# Designing a minibinder against a DUF4261 domain-containing protein from Cardiobacterium

Target sequence: MFNVNGLLCSVALMPALVPGGEAERVALNAAFHYFRWDAVGAARQHQAHLLVAVLPLGDGAPSTIEVMSLYSKLVCTCLADDNTLGVYTSGTIFAPAFYRDACNALRHGALPVMAWIFIGMHHLLNEDGSNAYTIGLEQFNKMELEILASRHEPNELFTFLCSICDYLIANDITLRDGETIGFSEDEKLAITRSPRVAGVAEETLKIAY

Starting binder: MKSLEKLEEKLEKLPPGSKEFMRILVYAKDVMSSYHDGKITEEEAEEILRKYLEKVEREEAERR

The two are predicted to dock like this:
Amino acid sequence: MFNVNGLLCSVALMPALVPGGEAERVALNAAFHYFRWDAVGAARQHQAHLLVAVLPLGDGAPSTIEVMSLYSKLVCTCLADDNTLGVYTSGTIFAPAFYRDACNALRHGALPVMAWIFIGMHHLLNEDGSNAYTIGLEQFNKMELEILASRHEPNELFTFLCSICDYLIANDITLRDGETIGFSEDEKLAITRSPRVAGVAEETLKIAY
Amino acid sequence: MKSLEKLEEKLEKLPPGSKEFMRILVYAKDVMSSYHDGKITEEEAEEILRKYLEKVEREEAERR
């Protein structure tokens, strides 16, 4: 364990599998990494994992952005080892190259939203639309988001949610039931708080996109 | 599963994150998740994917 600017850092080798078969389970939902990297194979082949943790010390609280930025830098340092198979974090598993590429945003003062917020999507098999959801906004003290039965294409849903999450995190904005949000004067998307449909949090904010 | 392999071959040739790439990837993922969850059989998954592959190939021919 070691201290970096009031943050307690730990990198520990665990000579065991990621517990509970969790890496294997989430590998099927790593939609944007799954094809170009054998996520299922990586999850099934691992023999050990590195546990990376960054914890604030005391009341001189670094922002969540500072904590997550250091976490991602530590992970990327570990990924320099050619023996790494993947990254299990944020409710999913990432290819090492994808995670490193996403985190390059930090070198340019931008947030690596694609590494911090998992965006899940389900195509409705009857072709009535798609559901999309977030996992990770709770780390920033914000409710998770859902978009339900959208007729937007999957790439549009992904881009939209990335943009919203970046906006909320970068500006420390908390969305509330009954508000609207949009990226243009003519786009006023209703926000409604209700029980989850697609995600994992008990309640979410629905954006009418 | 033969239709899945063919869809994966198409994904290899598409820009990651593009409209077509994401559409195919998300659709195939959801069918395979339903199969792995036991909601459909392997035969049902192959038939769904086969019909989807035909749709994809038809749309490609129309774009030409």

All structures and binding outcomes here come from computational prediction, and none was measured.

## Round 1: Leu11Trp/Glu12Phe/Lys19His

Leu11Trp/Glu12Phe/Lys19His ranked far worse than the starting design. Leu11 and Glu12, in the binder's first helix, had rested against target Phe35, while Lys19, in the second, met target Glu153. The variant had no reliable pose, and this round could not separate the mutations' effects.

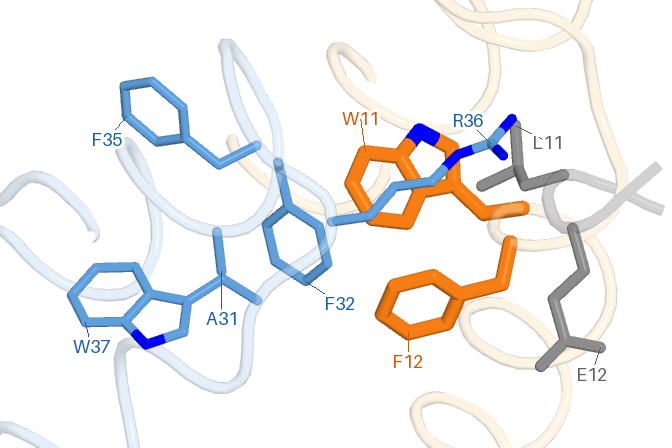
Leu11Trp and Glu12Phe near target Phe35 and Arg36, with old side chains gray, new ones orange and target residues blue. The close-ups each come from a single predicted structure, whose polar contacts are dashed; the description keeps to bonds found in a majority of the models.

## Round 2: Phe21Tyr

Phe21Tyr left the ranking essentially unchanged. In the second helix, phenylalanine had grazed target Phe35, and tyrosine only brushed target Arg36. The added hydroxyl found no steady partner, and the starting design remained the running best.

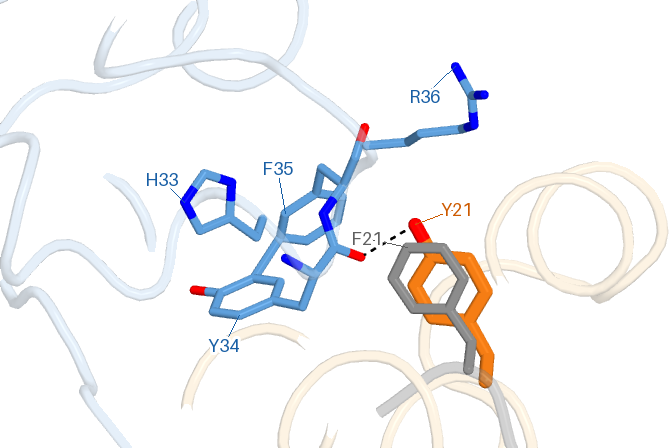
Phe21Tyr beside target Phe35 and Arg36.

## Round 3: Met22Tyr

Met22Tyr was predicted to impair binding severely. From the second helix, methionine had nestled against target Phe32, Pro154 and Asn155. Tyrosine gave no dependable pose, perhaps because its rigid, hydroxyl-tipped ring could not settle where the flexible chain had.

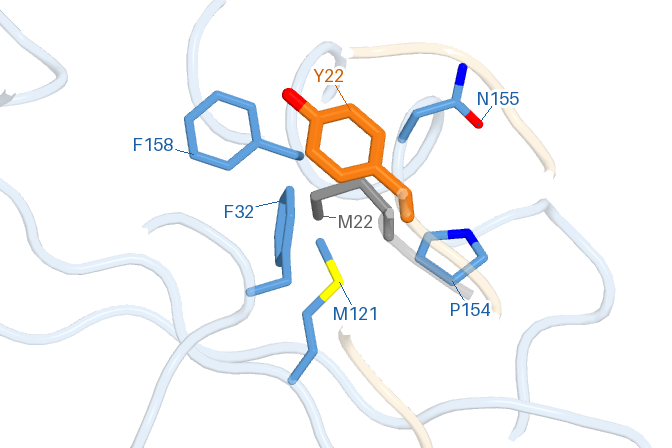
Met22Tyr with target Phe32, Pro154 and Asn155.

## Round 4: Met22Val

Met22Val ranked far below the running best, and the model could not place it convincingly. Valine is hydrophobic but short and branched near the backbone, so it may have lacked methionine's reach toward target Phe32, Pro154 and Asn155.

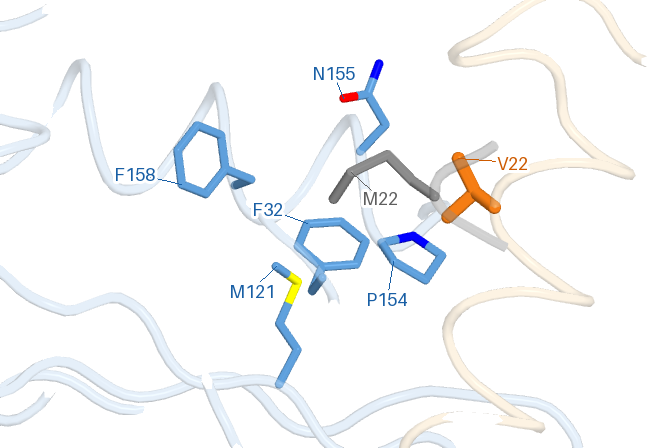
Met22Val among target Phe32, Pro154 and Asn155.

## Round 5: Arg23Ser

Arg23Ser was expected to hurt badly. The arginine had lain against target Glu153 and formed a salt bridge with it. Serine has neither the length nor the charge for this, which plausibly explains why no trustworthy pose emerged.

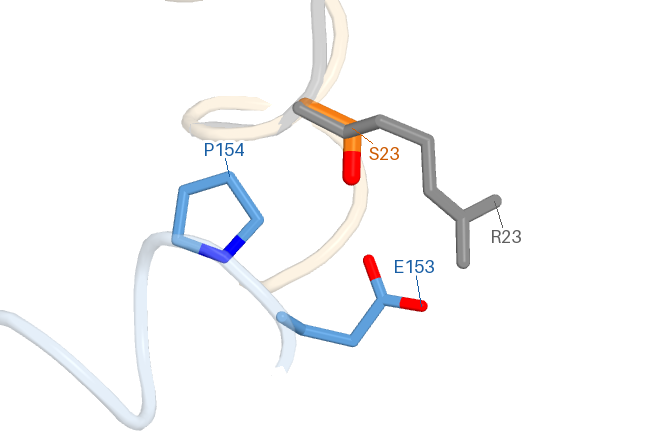
Arg23Ser near target Glu153, with the variant overlaid on the earlier design's pose.

## Round 6: Lys19His

On its own, Lys19His ranked far worse and left the pose uncertain. Lysine had touched target Glu153, and the shorter, mostly neutral histidine probably complemented that acid less well. This mutation alone could have accounted for round 1.

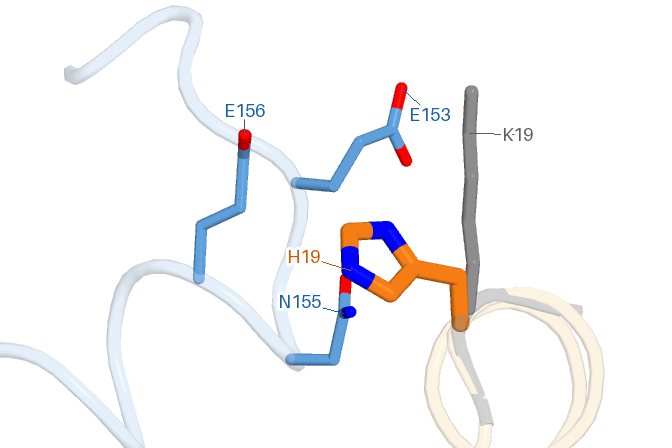
Lys19His near target Glu153, with the variant superimposed on the earlier design's pose.

## Round 7: Glu12Gln/Lys19Thr/Met22Leu

A steep fall in predicted binding followed Glu12Gln/Lys19Thr/Met22Leu. The original residues had contacted target Phe35, Glu153 and the patch around Phe32, respectively. Removing the lysine's charge may have mattered, but without a reliable pose no single cause could be identified.

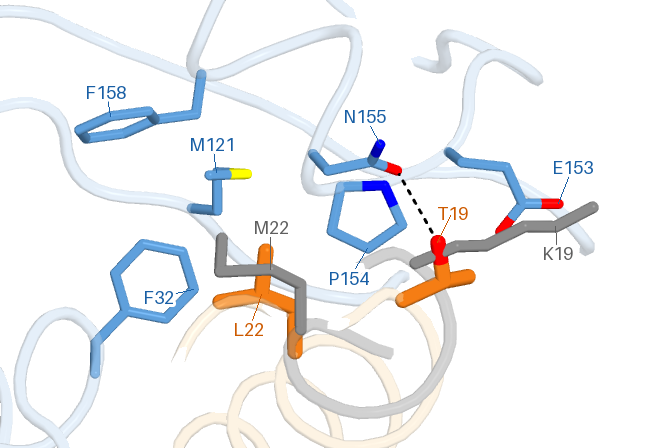
Met22Leu and Lys19Thr with target Phe32, Glu153 and Asn155.

## Round 8: Glu8Gln/Lys19Leu/Val31Thr

Glu8Gln/Lys19Leu/Val31Thr ranked much worse, with no credible pose. Binder Glu8 had leaned on target Phe35, and binder Val31 had only skimmed target Leu125. The loss of positive charge beside target Glu153 was again a suspect, though not isolated here.

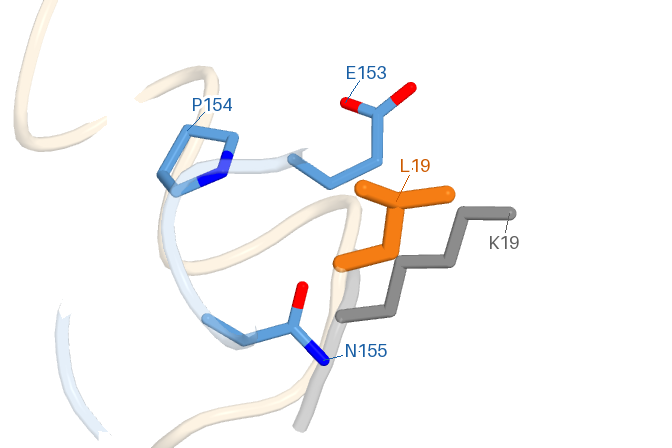
Lys19Leu beside target Glu153.

## Round 9: Leu11Glu/Arg23Asp/Val31Phe

Leu11Glu/Arg23Asp/Val31Phe was expected to hurt greatly, and its placement was unresolved. It put a charge where leucine had met target Phe35, an acid where arginine had paired with target Glu153, and more bulk near target Leu125. Any of these could have contributed.

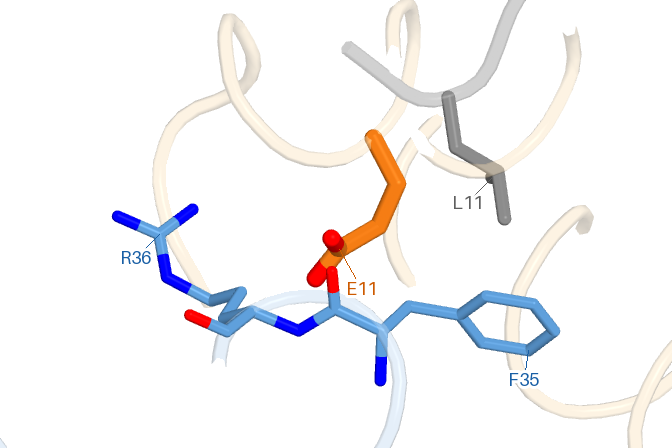
Leu11Glu near target Phe35 and Arg36.

## Round 10: Val26Ile/Tyr27Phe/Lys29Leu

Val26Ile/Tyr27Phe/Lys29Leu was predicted to impair binding sharply. Midway along the second helix, Val26 had contacted target Met121, His123 and Pro154, and Tyr27 had met target His123 and Leu125. Binder Lys29 had hydrogen-bonded to the backbone of target Met121, which leucine's side chain cannot do. No firm pose was available to test that explanation, and the starting design was still the running best.

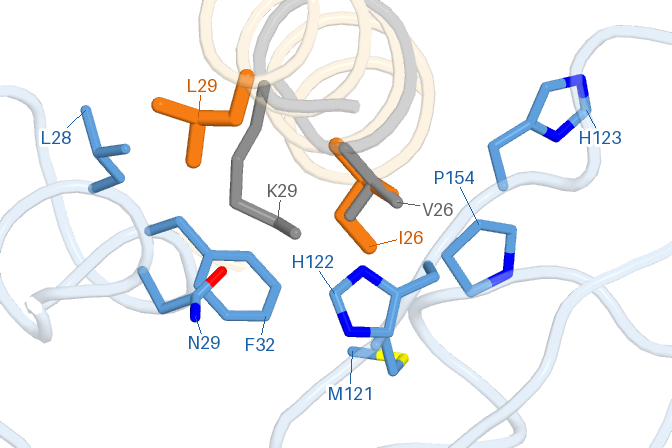
Val26Ile and Lys29Leu near target Met121, His123 and Pro154.

## Round 11: Lys29Tyr/Asp30Leu/Ile48Val

Lys29Tyr/Asp30Leu/Ile48Val ranked far better and became the running best, in a shifted pose. Binder Tyr29 exchanged lysine's hydrogen bond for one to the backbone of target Ile119, and its ring lay against target Asn29, Phe32 and Met121. Binder Leu30 gave up aspartate's hydrogen bonds to target His122 and His123 but fitted against both, plus Met121 and Pro154. In the third helix, Val48 reached target His123, whereas isoleucine had made no lasting contact.

Elsewhere, binder Ser34 gained a hydrogen bond to the backbone of target His123, Lys19 left target Glu153, and Met22 lost its packing against target Pro154 and Asn155. Broader nonpolar contact with the target's strands probably helped, but the credit belonged to the mutations together.

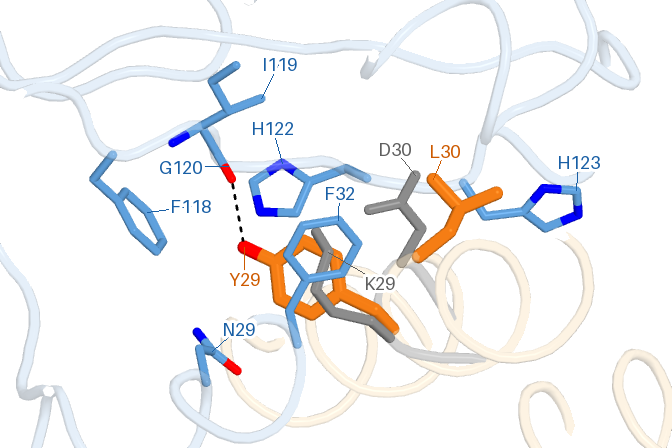
Lys29Tyr and Asp30Leu near target Ile119, His122 and His123, with the old binder overlaid on the new pose.

## Round 12: Met22Phe

Met22Phe was predicted to improve binding and was carried forward. In the shifted pose, methionine only grazed target Asn155, while phenylalanine reached target Phe32, Asn155 and Phe158. Its ring apparently filled an aromatic niche. Tyrosine had been tried in the earlier pose, so its poor showing could reflect either that setting or its hydroxyl.

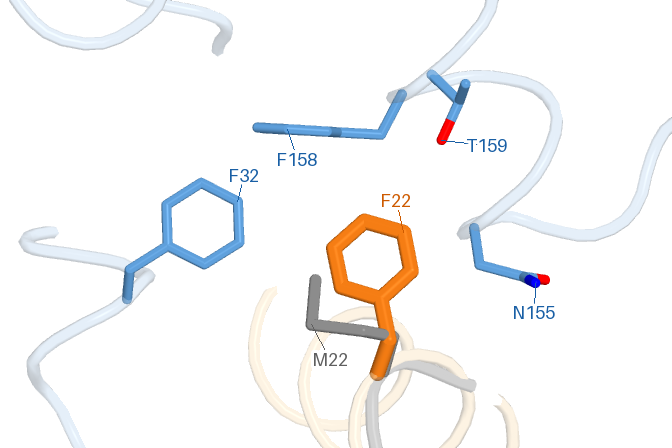
Met22Phe among target Phe32, Asn155 and Phe158.

## Round 13: Tyr29Leu

Tyr29Leu ranked far below the new running best. Leucine touched only target Phe32, giving up the contacts with target Asn29 and Met121 and the hydrogen bond to the backbone of Ile119. Binder His36 also lost its hydrogen bonds to target Asn29 and the Leu28 backbone. Hydrophobicity alone seemed insufficient without tyrosine's reach and hydroxyl.

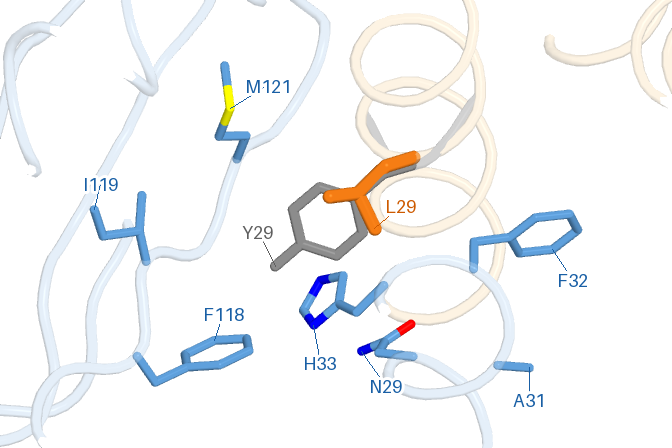
Tyr29Leu with target Asn29, Phe32, Ile119 and Met121.

## Round 14: Asp37Glu

Asp37Glu was expected to hurt considerably. Late in the second helix, aspartate had hydrogen-bonded to target Asn29 and His122. Glutamate kept the His122 bond and reached target Tyr133, but no longer bonded to Asn29, and binder His36 lost both its hydrogen bonds. The extra methylene may have upset a closely spaced polar network.

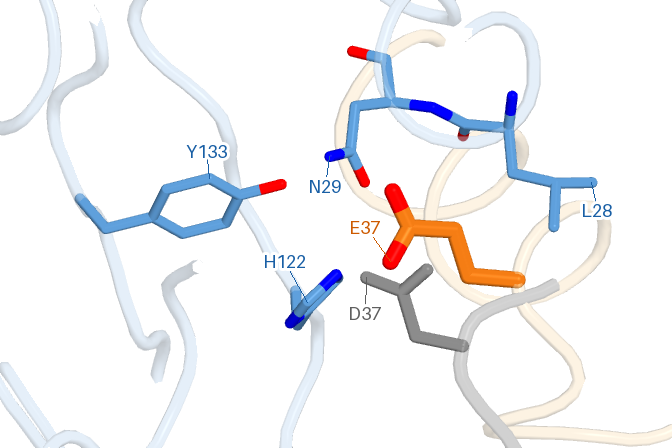
Asp37Glu near target Asn29, His122 and Tyr133.

## Round 15: Leu30His/Ser34Thr/Val48Ile

Leu30His/Ser34Thr/Val48Ile ranked about level with the running best and was not kept. Binder His30 formed hydrogen bonds to target His123 and Ser130, Thr34 preserved the bond to the His123 backbone, and Ile48 added contact with target Leu125. However, binder positions 26, 29 and 30 all lost touch with target Met121, and Tyr29 lost its backbone hydrogen bond. Gains and losses may have cancelled.

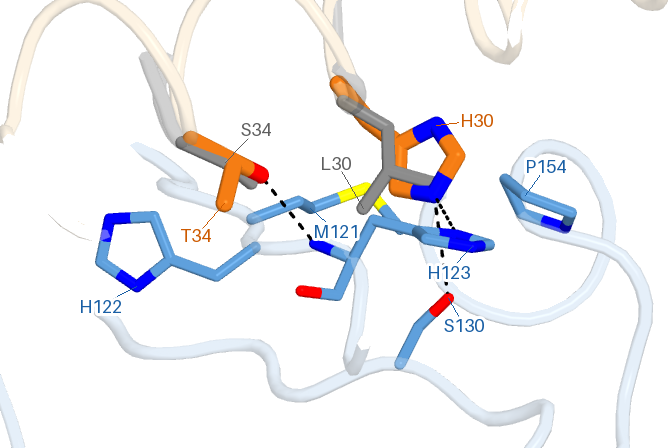
Leu30His and Ser34Thr with target His122, His123 and Ser130.

## Round 16: Val26Thr

Val26Thr was predicted to impair binding markedly. Valine had sat against target Met121, Pro154 and Asn155. Threonine traded Met121 for target Phe32 and gained a hydrogen bond to the Asn155 backbone, while binder His36 again lost its hydrogen bonds. Although the two side chains share a shape, a hydroxyl probably suited this largely nonpolar spot poorly.

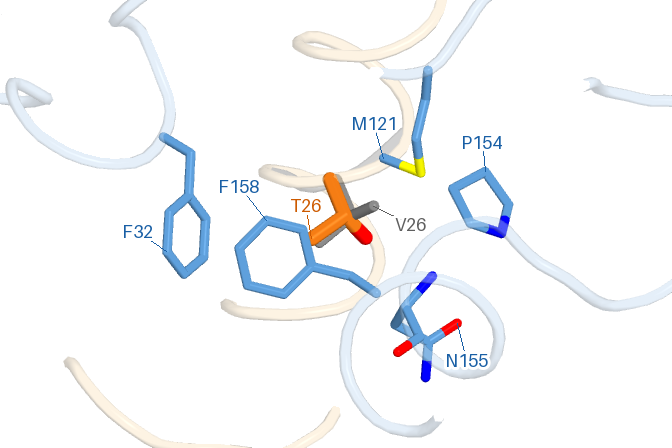
Val26Thr among target Met121, Pro154 and Asn155.

## Round 17: Val26Ala/Ser33Leu/Ile40Lys

Val26Ala/Ser33Leu/Ile40Lys ranked far worse and yielded no reliable pose. Alanine offered less surface to target Met121 and Pro154, while leucine added bulk where serine had skimmed target Asn29, Met121 and His122. In the binder's loop, lysine put a charge where isoleucine had met target Leu125. Their individual effects remained unknown.

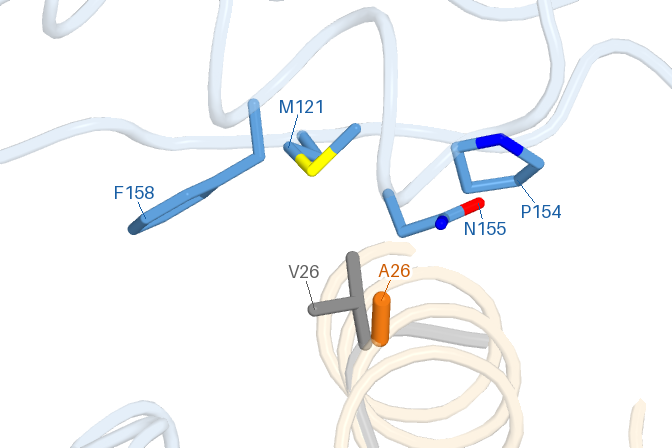
Val26Ala near target Met121 and Pro154, with the variant overlaid on the earlier design's pose.

## Round 18: Glu12Arg/Phe22Trp/Ser34Gln

Glu12Arg/Phe22Trp/Ser34Gln was expected to hurt heavily. Binder Arg12 lost glutamate's faint contact with target Arg36, and Gln34 kept the bond to the backbone of target His123. Binder Trp22 only brushed target Asn155, leaving Phe32 and Phe158. The pose moved, and binder Tyr29 lost its hydrogen bond. Tryptophan may have been too large, though it was not tested alone.

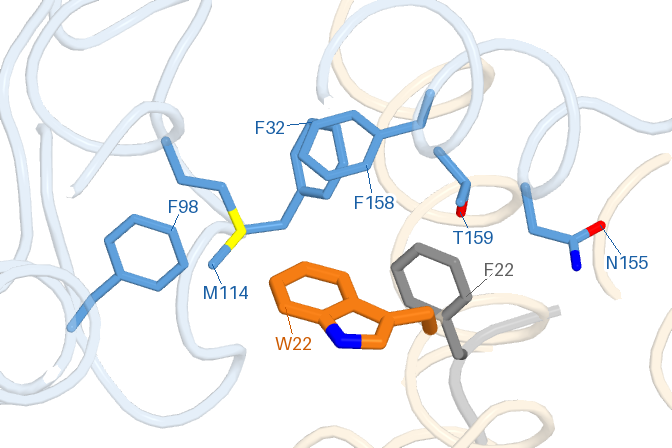
Phe22Trp near target Phe32, Asn155 and Phe158.

## The final design

The best design overall came from round 12 and carried Met22Phe/Lys29Tyr/Asp30Leu/Ile48Val. It ranked far better than the start, with a confidently predicted interface.

Final binder: MKSLEKLEEKLEKLPPGSKEFFRILVYAYLVMSSYHDGKITEEEAEEVLRKYLEKVEREEAERR

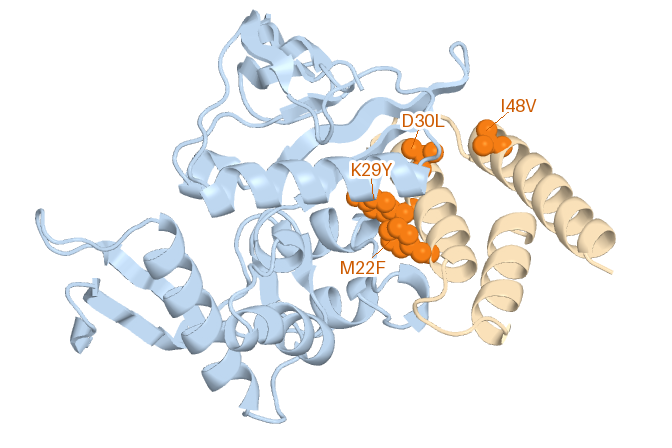
The final complex, with the target pale blue, the binder pale orange and side chains that differ from the start as orange spheres.

## What this target wants from a binder

The predictions favored an interface carried by the binder's second helix. Its core was phenylalanine at 22 against target Phe32 and Phe158, valine at 26 against target Met121 and Pro154, and tyrosine at 29, combining ring packing with a hydrogen bond to the backbone of target Ile119. Leucine at 30 covered target Met121 through His123, although histidine was tolerated alongside other mutations.

Further along, the predictions favored precise polar contacts: binder Ser34 with the backbone of target His123, His36 with target Leu28 and Asn29, and Asp37 with target Asn29 and His122. At the edges, binder Leu11, Phe21 and Leu25 covered target Phe35, Ile40 met target Leu125, and Val48 met target His123.

The predictions argued against threonine at binder position 26, leucine at 29 and glutamate at 37, and less directly against tryptophan at 22. In the starting pose, they also disfavored tyrosine or valine at 22 and removing the positive charges at 19 and 23, although neither of those residues contacted target Glu153 in the final model.